# Substitutions in a nanobody against ribosomal protein bL21

The target is large ribosomal subunit protein bL21.

Target sequence: MYAVIKTGGKQYRVEVGNKLKVETLPAEVGSDIQLDQVLMIADGEAISAGAPLLDQAKVSATVVSHGRHDKIRIFKMRRRKHYRKQQGHRQNYTEIQITGISA

Starting nanobody, numbered sequentially: QVQLQESGGGLVQAGGSLRLSCAASGGTDSIFVMGWFRQAPGKEREFVAASIAKLGVSYYADSVRGRFTISRDNAKNTVYLEMNSLKPEDTAVYYCAAGTDPDAPPIYEEAYDFWGQGTQVTVSS

The two are predicted to dock like this:
């Protein structure tokens, strides 16, 4: 059984137990979240596809970790208001683990 | 200036259902998160649920998980809270809130800049 979800403008094929890196979420490690944008669910031969979303489908996940490109300089960049507005090139991510898929 | 208007509160028997609505107006393009908090008499206000439409993510307090569902109608700038299997412990004033800070965790009141007046939900036993 797998689902295709959309988060942060990207699509992911997921199964329960999968870990994936997504756009940064404002959540603490260990938090439970729901991914509401489900495009399709496949359960063996049974395939459900949304137009464009499956309104009743829900995918549950837990926040595992957050990653950063420049751990040493992050705090100093936040204090430079002018540079902060001009320096938006760092890629941060949140790692999540899929805990449930339901229709 | 963002303004929030709740509706849908009322009196319901235990085991019943209610749907709360919160319509946002004014400056709504800046809204990153919308959520629900509640305050029972003599208690601190507590987080219930939140939705970040841009990310397609929802958050729920443990006490309501599986019973409450948050959803959004982005065309109307409206968030809903579907409350099922209501218990007397759910009796509270429910507040809609909206925040603009994408770095602030949605479970904390500090993430929210705008608040509605609240709507009373009473669950009788």
């Amino acid at each position: 059984m797998y689902a295709v979800i959309k988060t942060g403008g990207k699509q992911y094929r997921v199964e329960v137990g999968n870990k994936l890196k997504v756009e940064t979420l404002p959540a603490e490690v260990g938090s439970d979240i729901q991914l509401d944008q489900v495009l399709m669910i496949a359960d063996g031969e049974a395939i459900s596809a949304g137009a464009p979303l499956l309104d009743q489908a829900k995918v549950s996940a837990t926040v595992v970790s957050h990653g950063r490109h420049d751990k040493i300089r992050i705090f100093k960049m936040r204090r430079r208001k002018h540079y902060r507005k001009q320096q938006g090139h760092r890629q941060n991510y949140t790692e999540i683990q899929i805990t449930g898929i339901s229709a | 200036q963002v303004q929030l208007q709740e509706s849908g509160g009322g009196l319901v028997q235990a085991g019943g259902s209610l749907r709360l609505s919160c319509a946002a107006s004014g400056g709504t393009d800046s809204i990153f998160v919308m959520g629900w908090f509640r305050q029972a008499p003599g208690k601190e206000r507590e987080f219930v649920a939140a939705s970040i439409a841009k990310l397609g993510v929802s958050y729920y307090a443990d006490s309501v998980r599986g019973r409450f569902t948050i959803s959004r109608d982005n065309a109307k700038n409206t968030v809903y809270l579907e409350m099922n299997s209501l218990k007397p412990e759910d009796t509270a004033v429910y507040y809609c809130a909206a925040g603009t800070d994408p770095d602030a965790p949605p479970i904390y009141e500090e993430a929210y800049d705008f608040w509605g007046q609240g709507t009373q939900v009473t669950v009788s036993s």

All structures and binding changes here are computed predictions, not laboratory measurements.

## 1. L55Y/G56W

Variant L55Y/G56W, modelled against the target, shows a large loss in predicted affinity. In the starting design, CDR2 residue L55 rests against target L25 and makes a backbone hydrogen bond to target T7, while G56 pairs backbones with target D36. The candidate has no reliable pose. Two aromatic rings may crowd this close approach, and the starting design remains the template.

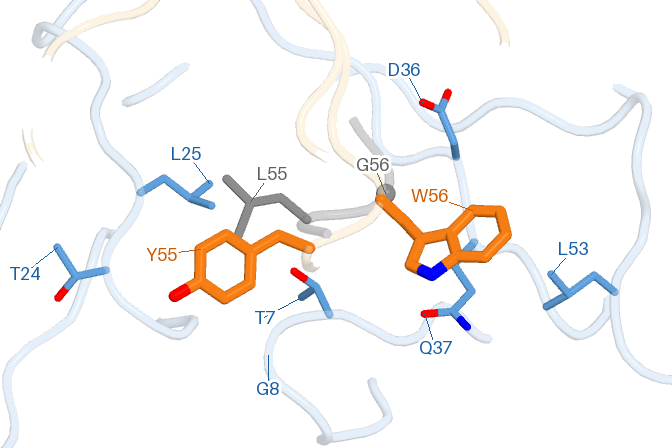
L55Y/G56W near target T7, L25 and D36, with old side chains gray, new ones orange and target residues blue. Dashes in these pictures mark polar contacts in a single prediction; only those that persist from model to model count as bonds in the text.

## 2. L55Y/S58T

Against the template, L55Y/S58T likely loses heavily on predicted binding. S58 in CDR2 pairs backbones with target Q34 and hydrogen-bonds to target D36. Threonine keeps a hydroxyl but adds a branch beside the backbone. Again no dependable pose emerges, so the candidate is dropped. Both losses share L55Y, but neither isolates it.

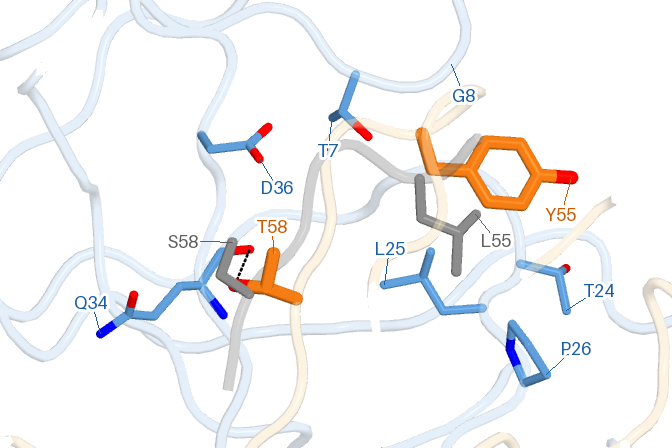
L55Y/S58T beside target T7, L25, Q34 and D36.

## 3. L55M/S58N

For L55M/S58N, the predicted verdict is a greatly improved binder. Flexible M55 keeps the contacts with target T7 and L25 and also reaches target G8 and E23. N58 preserves the backbone pairing, and its amide hydrogen-bonds to both Q34 and D36 of the target. In the binder framework, Y60 gains a hydrogen bond to target Q34 and R72 a salt bridge to target D36. Either substitution could drive the gain, and both enter the template.

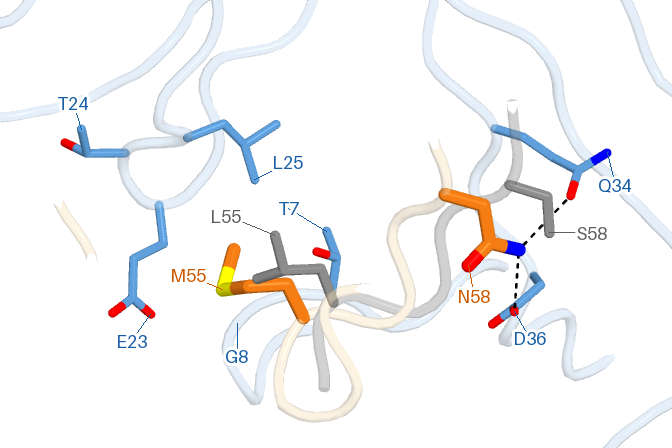
L55M/S58N with target G8, E23, L25, Q34 and D36.

## 4. G56S

With G56S applied, binding is expected to be sharply reduced. Serine keeps the backbone bond to target D36 and adds packing and a hydrogen bond with target Q37, so the contacts do not explain the loss. The hydroxyl may be costly to accommodate here. The template keeps glycine.

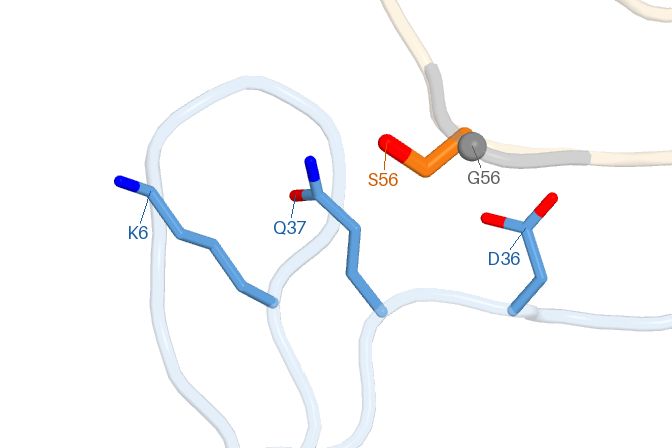
G56S beside target K6, D36 and Q37.

## 5. D101G/P106G

If D101G/P106G is introduced into CDR3, predicted binding stays about the same. Position 101 has no stable target contact in either form. G106 gives up most of proline's packing against target P26, but binder P105 now packs there, perhaps compensating. Meanwhile, N58 gains packing with target Q34 and M55 loses it with target G8. The template is unchanged.

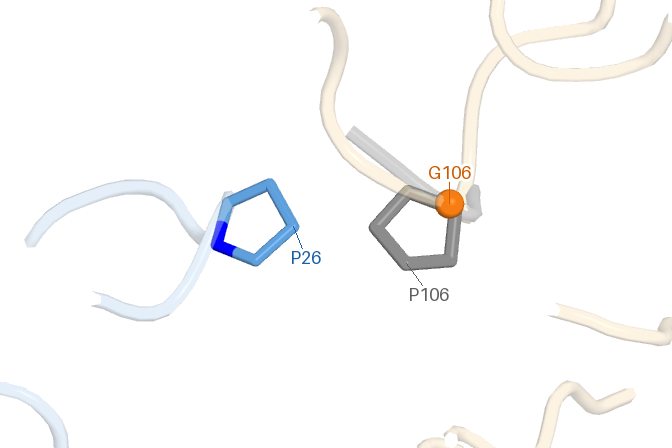
P106G next to target P26.

## 6. P105F/P106V

Variant P105F/P106V shows essentially no change in computed affinity. Where P105 only grazes target P26, phenylalanine lies across target P26, A27, E28, K85 and Q86. V106 still packs against target P26 and, having the backbone NH that proline lacks, hydrogen-bonds to its backbone. Lost loop rigidity may offset these additions. Neither substitution is kept.

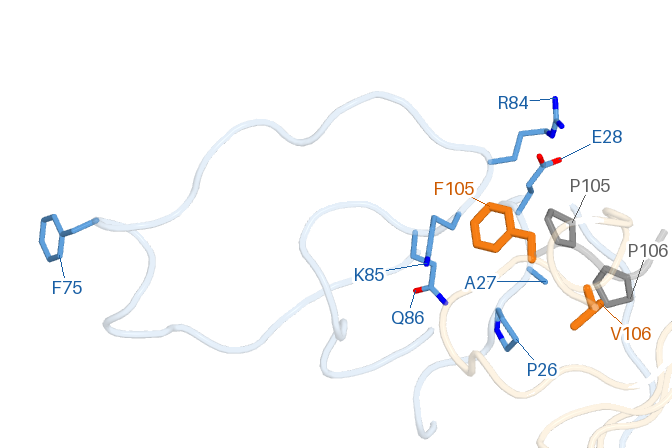
P105F/P106V with target P26, A27, E28, K85 and Q86.

## 7. G56Y/N58Y

Compared with the template, G56Y/N58Y is predicted to lose badly on binding. G56 and N58 hold CDR2 against the backbone of target D36 and Q34, and with tyrosines there the binder cannot be placed reliably. The rings plausibly obstruct that pairing. The template stands.

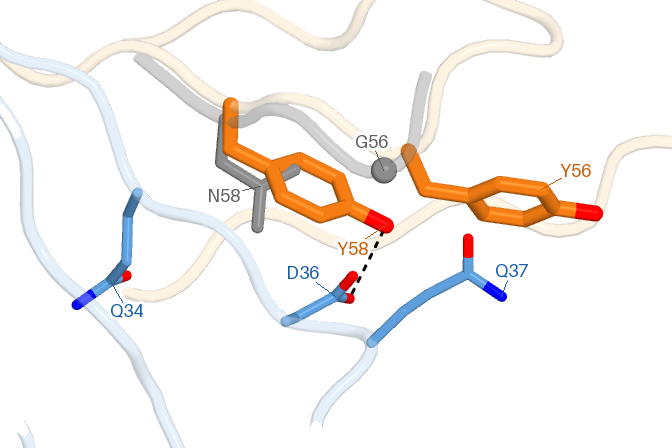
G56Y/N58Y near target Q34, D36 and Q37.

## 8. D113N

For D113N, the computed verdict is an equivalent binder. Neither the acid nor the neutral amide at this CDR3 position makes lasting contact with the target, which fits the lack of effect. D113 stays.

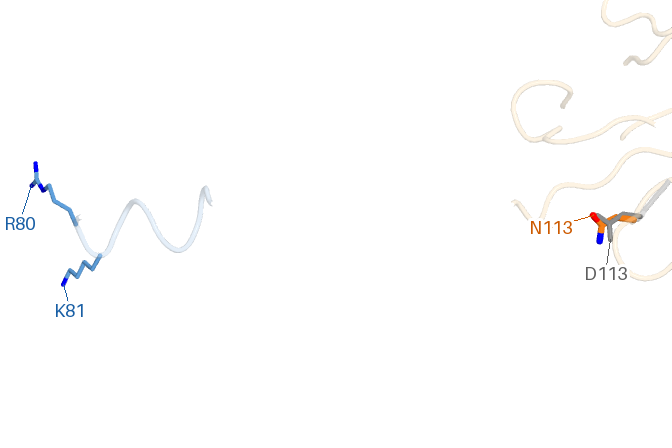
D113N with target R80 and K81.

## 9. N58L

With N58L applied, modelled binding is reduced. Leucine retains the backbone pairing and packs against target Q34, D36 and K58, but cannot make asparagine's side-chain hydrogen bonds. Binder Y60 also loses its hydrogen bond to target Q34, although A53 gains a backbone bond to target Q37. This polar patch appears to prefer a polar partner, and N58 stays.

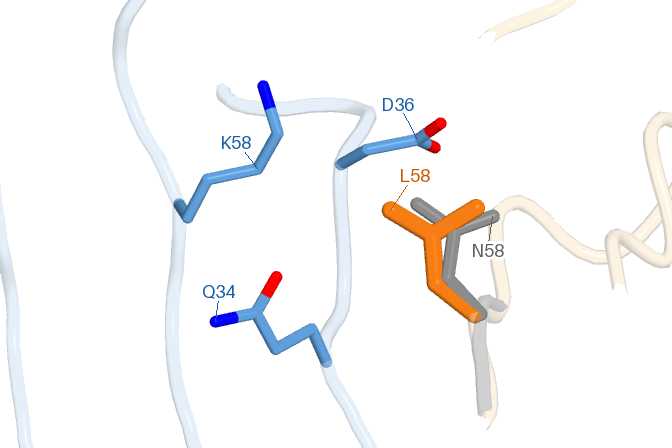
N58L beside target Q34, D36 and K58.

## 10. D103K/I107R

If D103K/I107R is introduced into CDR3, binding is predicted to improve. Direct contacts offer no explanation: position 103 only brushes target P26 before and after, and position 107 has no steady partner. The more positive charge might alter longer-range electrostatics or loop shape, but the two effects cannot be separated by substitution. The pair joins the template.

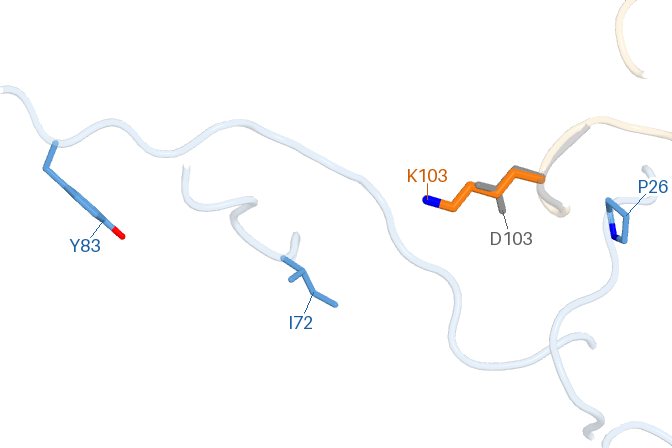
D103K with target P26, I72 and Y83.

## 11. Y59F

Variant Y59F brings a gain in predicted affinity. At this CDR2 position, both rings sit against target A27 and I33. Only the hydroxyl is removed, suggesting that this nonpolar patch suits a ring with no polar group to strip of water. F59 is carried forward.

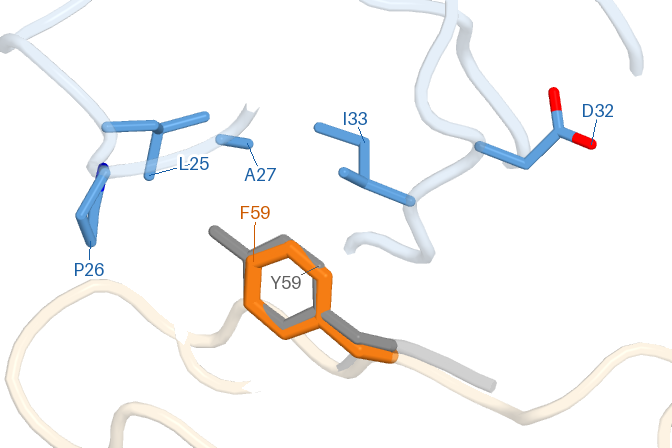
Y59F against target A27 and I33.

## 12. P105Y

Against the template, P105Y likely ties on predicted binding. Tyrosine turns a glancing contact with target P26 into packing along target P26, A27 and E28. However, F32 in the binder's CDR1 loses its own packing with target P26, so one contact may simply replace another. P105 stays.

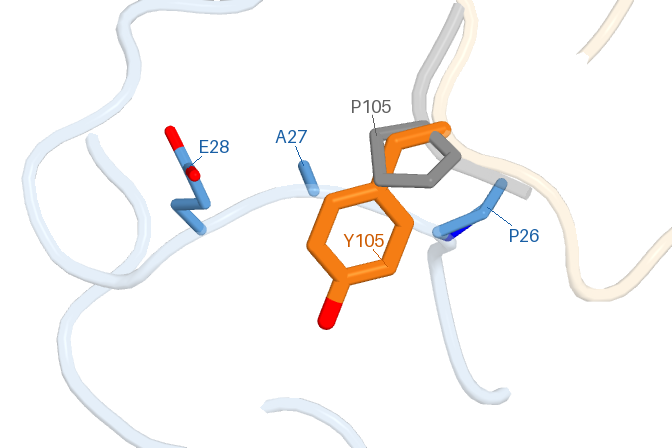
P105Y alongside target P26, A27 and E28.

## 13. G56A

For G56A, the predicted verdict is a comparable binder. Alanine preserves the backbone bond to target D36 and adds contact with target Q37. A methyl group apparently fits, which suggests that serine's penalty comes from its hydroxyl rather than a strict need for glycine. The template retains G56.

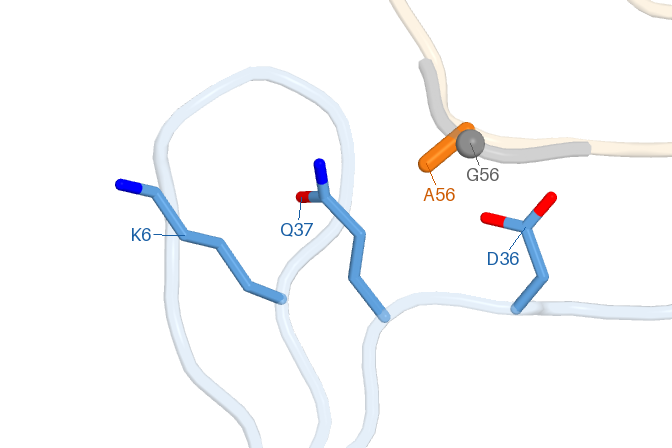
G56A beside target K6, D36 and Q37.

## 14. M55Y/V57A

With M55Y/V57A applied, binding is expected to be reduced. Y55 keeps methionine's contacts with target T7, E23 and L25 and adds target G8, so a ring can be placed here. V57 packs against target L25 and I33, whereas alanine only skims target L25, Q34 and L35. Lost hydrophobic packing is a plausible cause, though tyrosine may contribute. Neither is adopted.

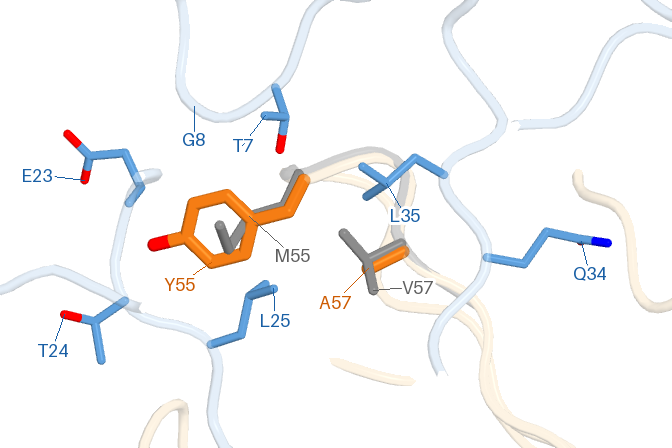
M55Y/V57A with target T7, G8, E23, L25, Q34 and L35.

## 15. K54P/F59I

If K54P/F59I is introduced into CDR2, predicted binding weakens. Proline removes the salt bridge from K54 to target E23. Isoleucine makes only marginal contact with target A27, D32 and I33, losing the ring's packing. Either loss could matter, and the template stands.

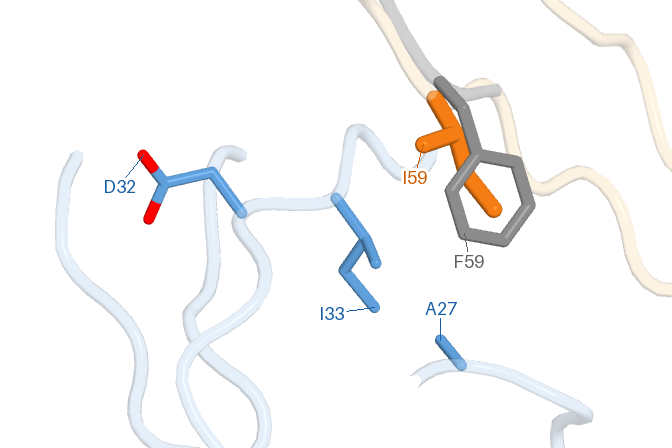
F59I near target A27, D32 and I33.

## 16. F59T/A104Y

Variant F59T/A104Y shows a loss in computed affinity. T59 trades packing against target A27 and I33 for a hydrogen bond to the backbone of target D32, and N58 gains packing with target Q34. Position 104 in CDR3 hardly reaches target P26 in either form. The missing ring at 59 is the likelier cause, though it is not isolated. The candidate is dropped.

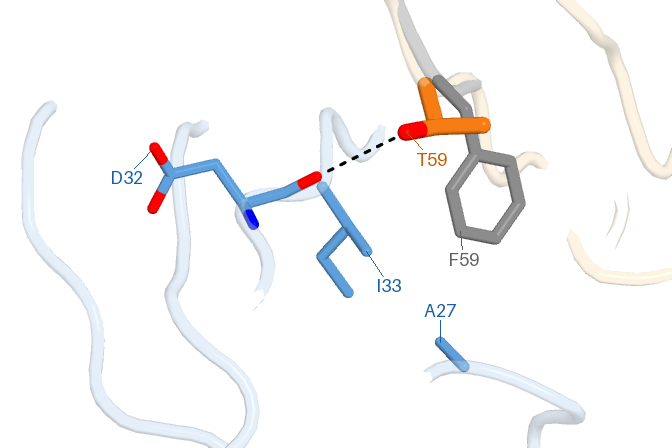
F59T near target A27, D32 and I33.

## The resulting design

The best design carries L55M/S58N/Y59F/D103K/I107R. It has a confidently modelled interface and is predicted to bind far better than the start.

Final sequence: QVQLQESGGGLVQAGGSLRLSCAASGGTDSIFVMGWFRQAPGKEREFVAASIAKMGVNFYADSVRGRFTISRDNAKNTVYLEMNSLKPEDTAVYYCAAGTDPKAPPRYEEAYDFWGQGTQVTVSS

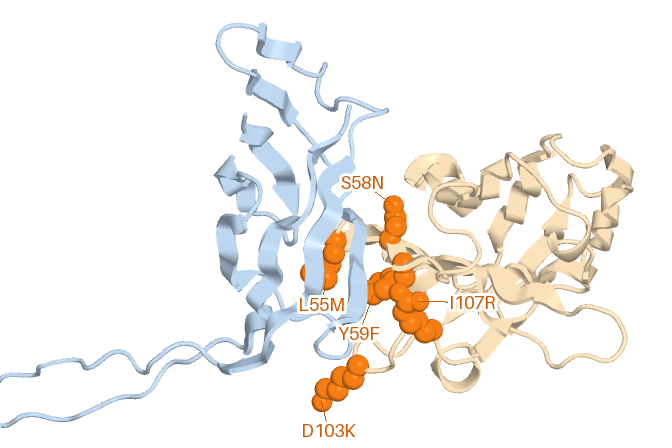
The final complex, with the target pale blue, the binder pale orange and side chains that differ from the start as orange spheres.

The predictions favor an interface carried by CDR2, with binder positions 56 and 58 paired to the backbone of target D36 and Q34. They favor glycine or alanine at 56, and a hydrogen-bonding asparagine at 58 together with flexible methionine at 55. The target's hydrophobic L25, A27 and I33 are best covered by valine at 57 and phenylalanine at 59.

Around this core, binder K54, R65 and R72 form salt bridges with target E23, D32 and D36, respectively. Binder Y60 and Y108 hydrogen-bond to target Q34 and E28, while binder F32, I52 and P106 meet target P26. In CDR3, the K103/R107 pair is favored despite little direct contact, whereas extra aromatic packing at 105 brings no predicted gain.

The predictions argue against serine at 56 and leucine at 58. On the less direct evidence of paired substitutions, they also disfavor large aromatics at 55, 56 and 58, proline at 54, and smaller side chains at 57 or 59.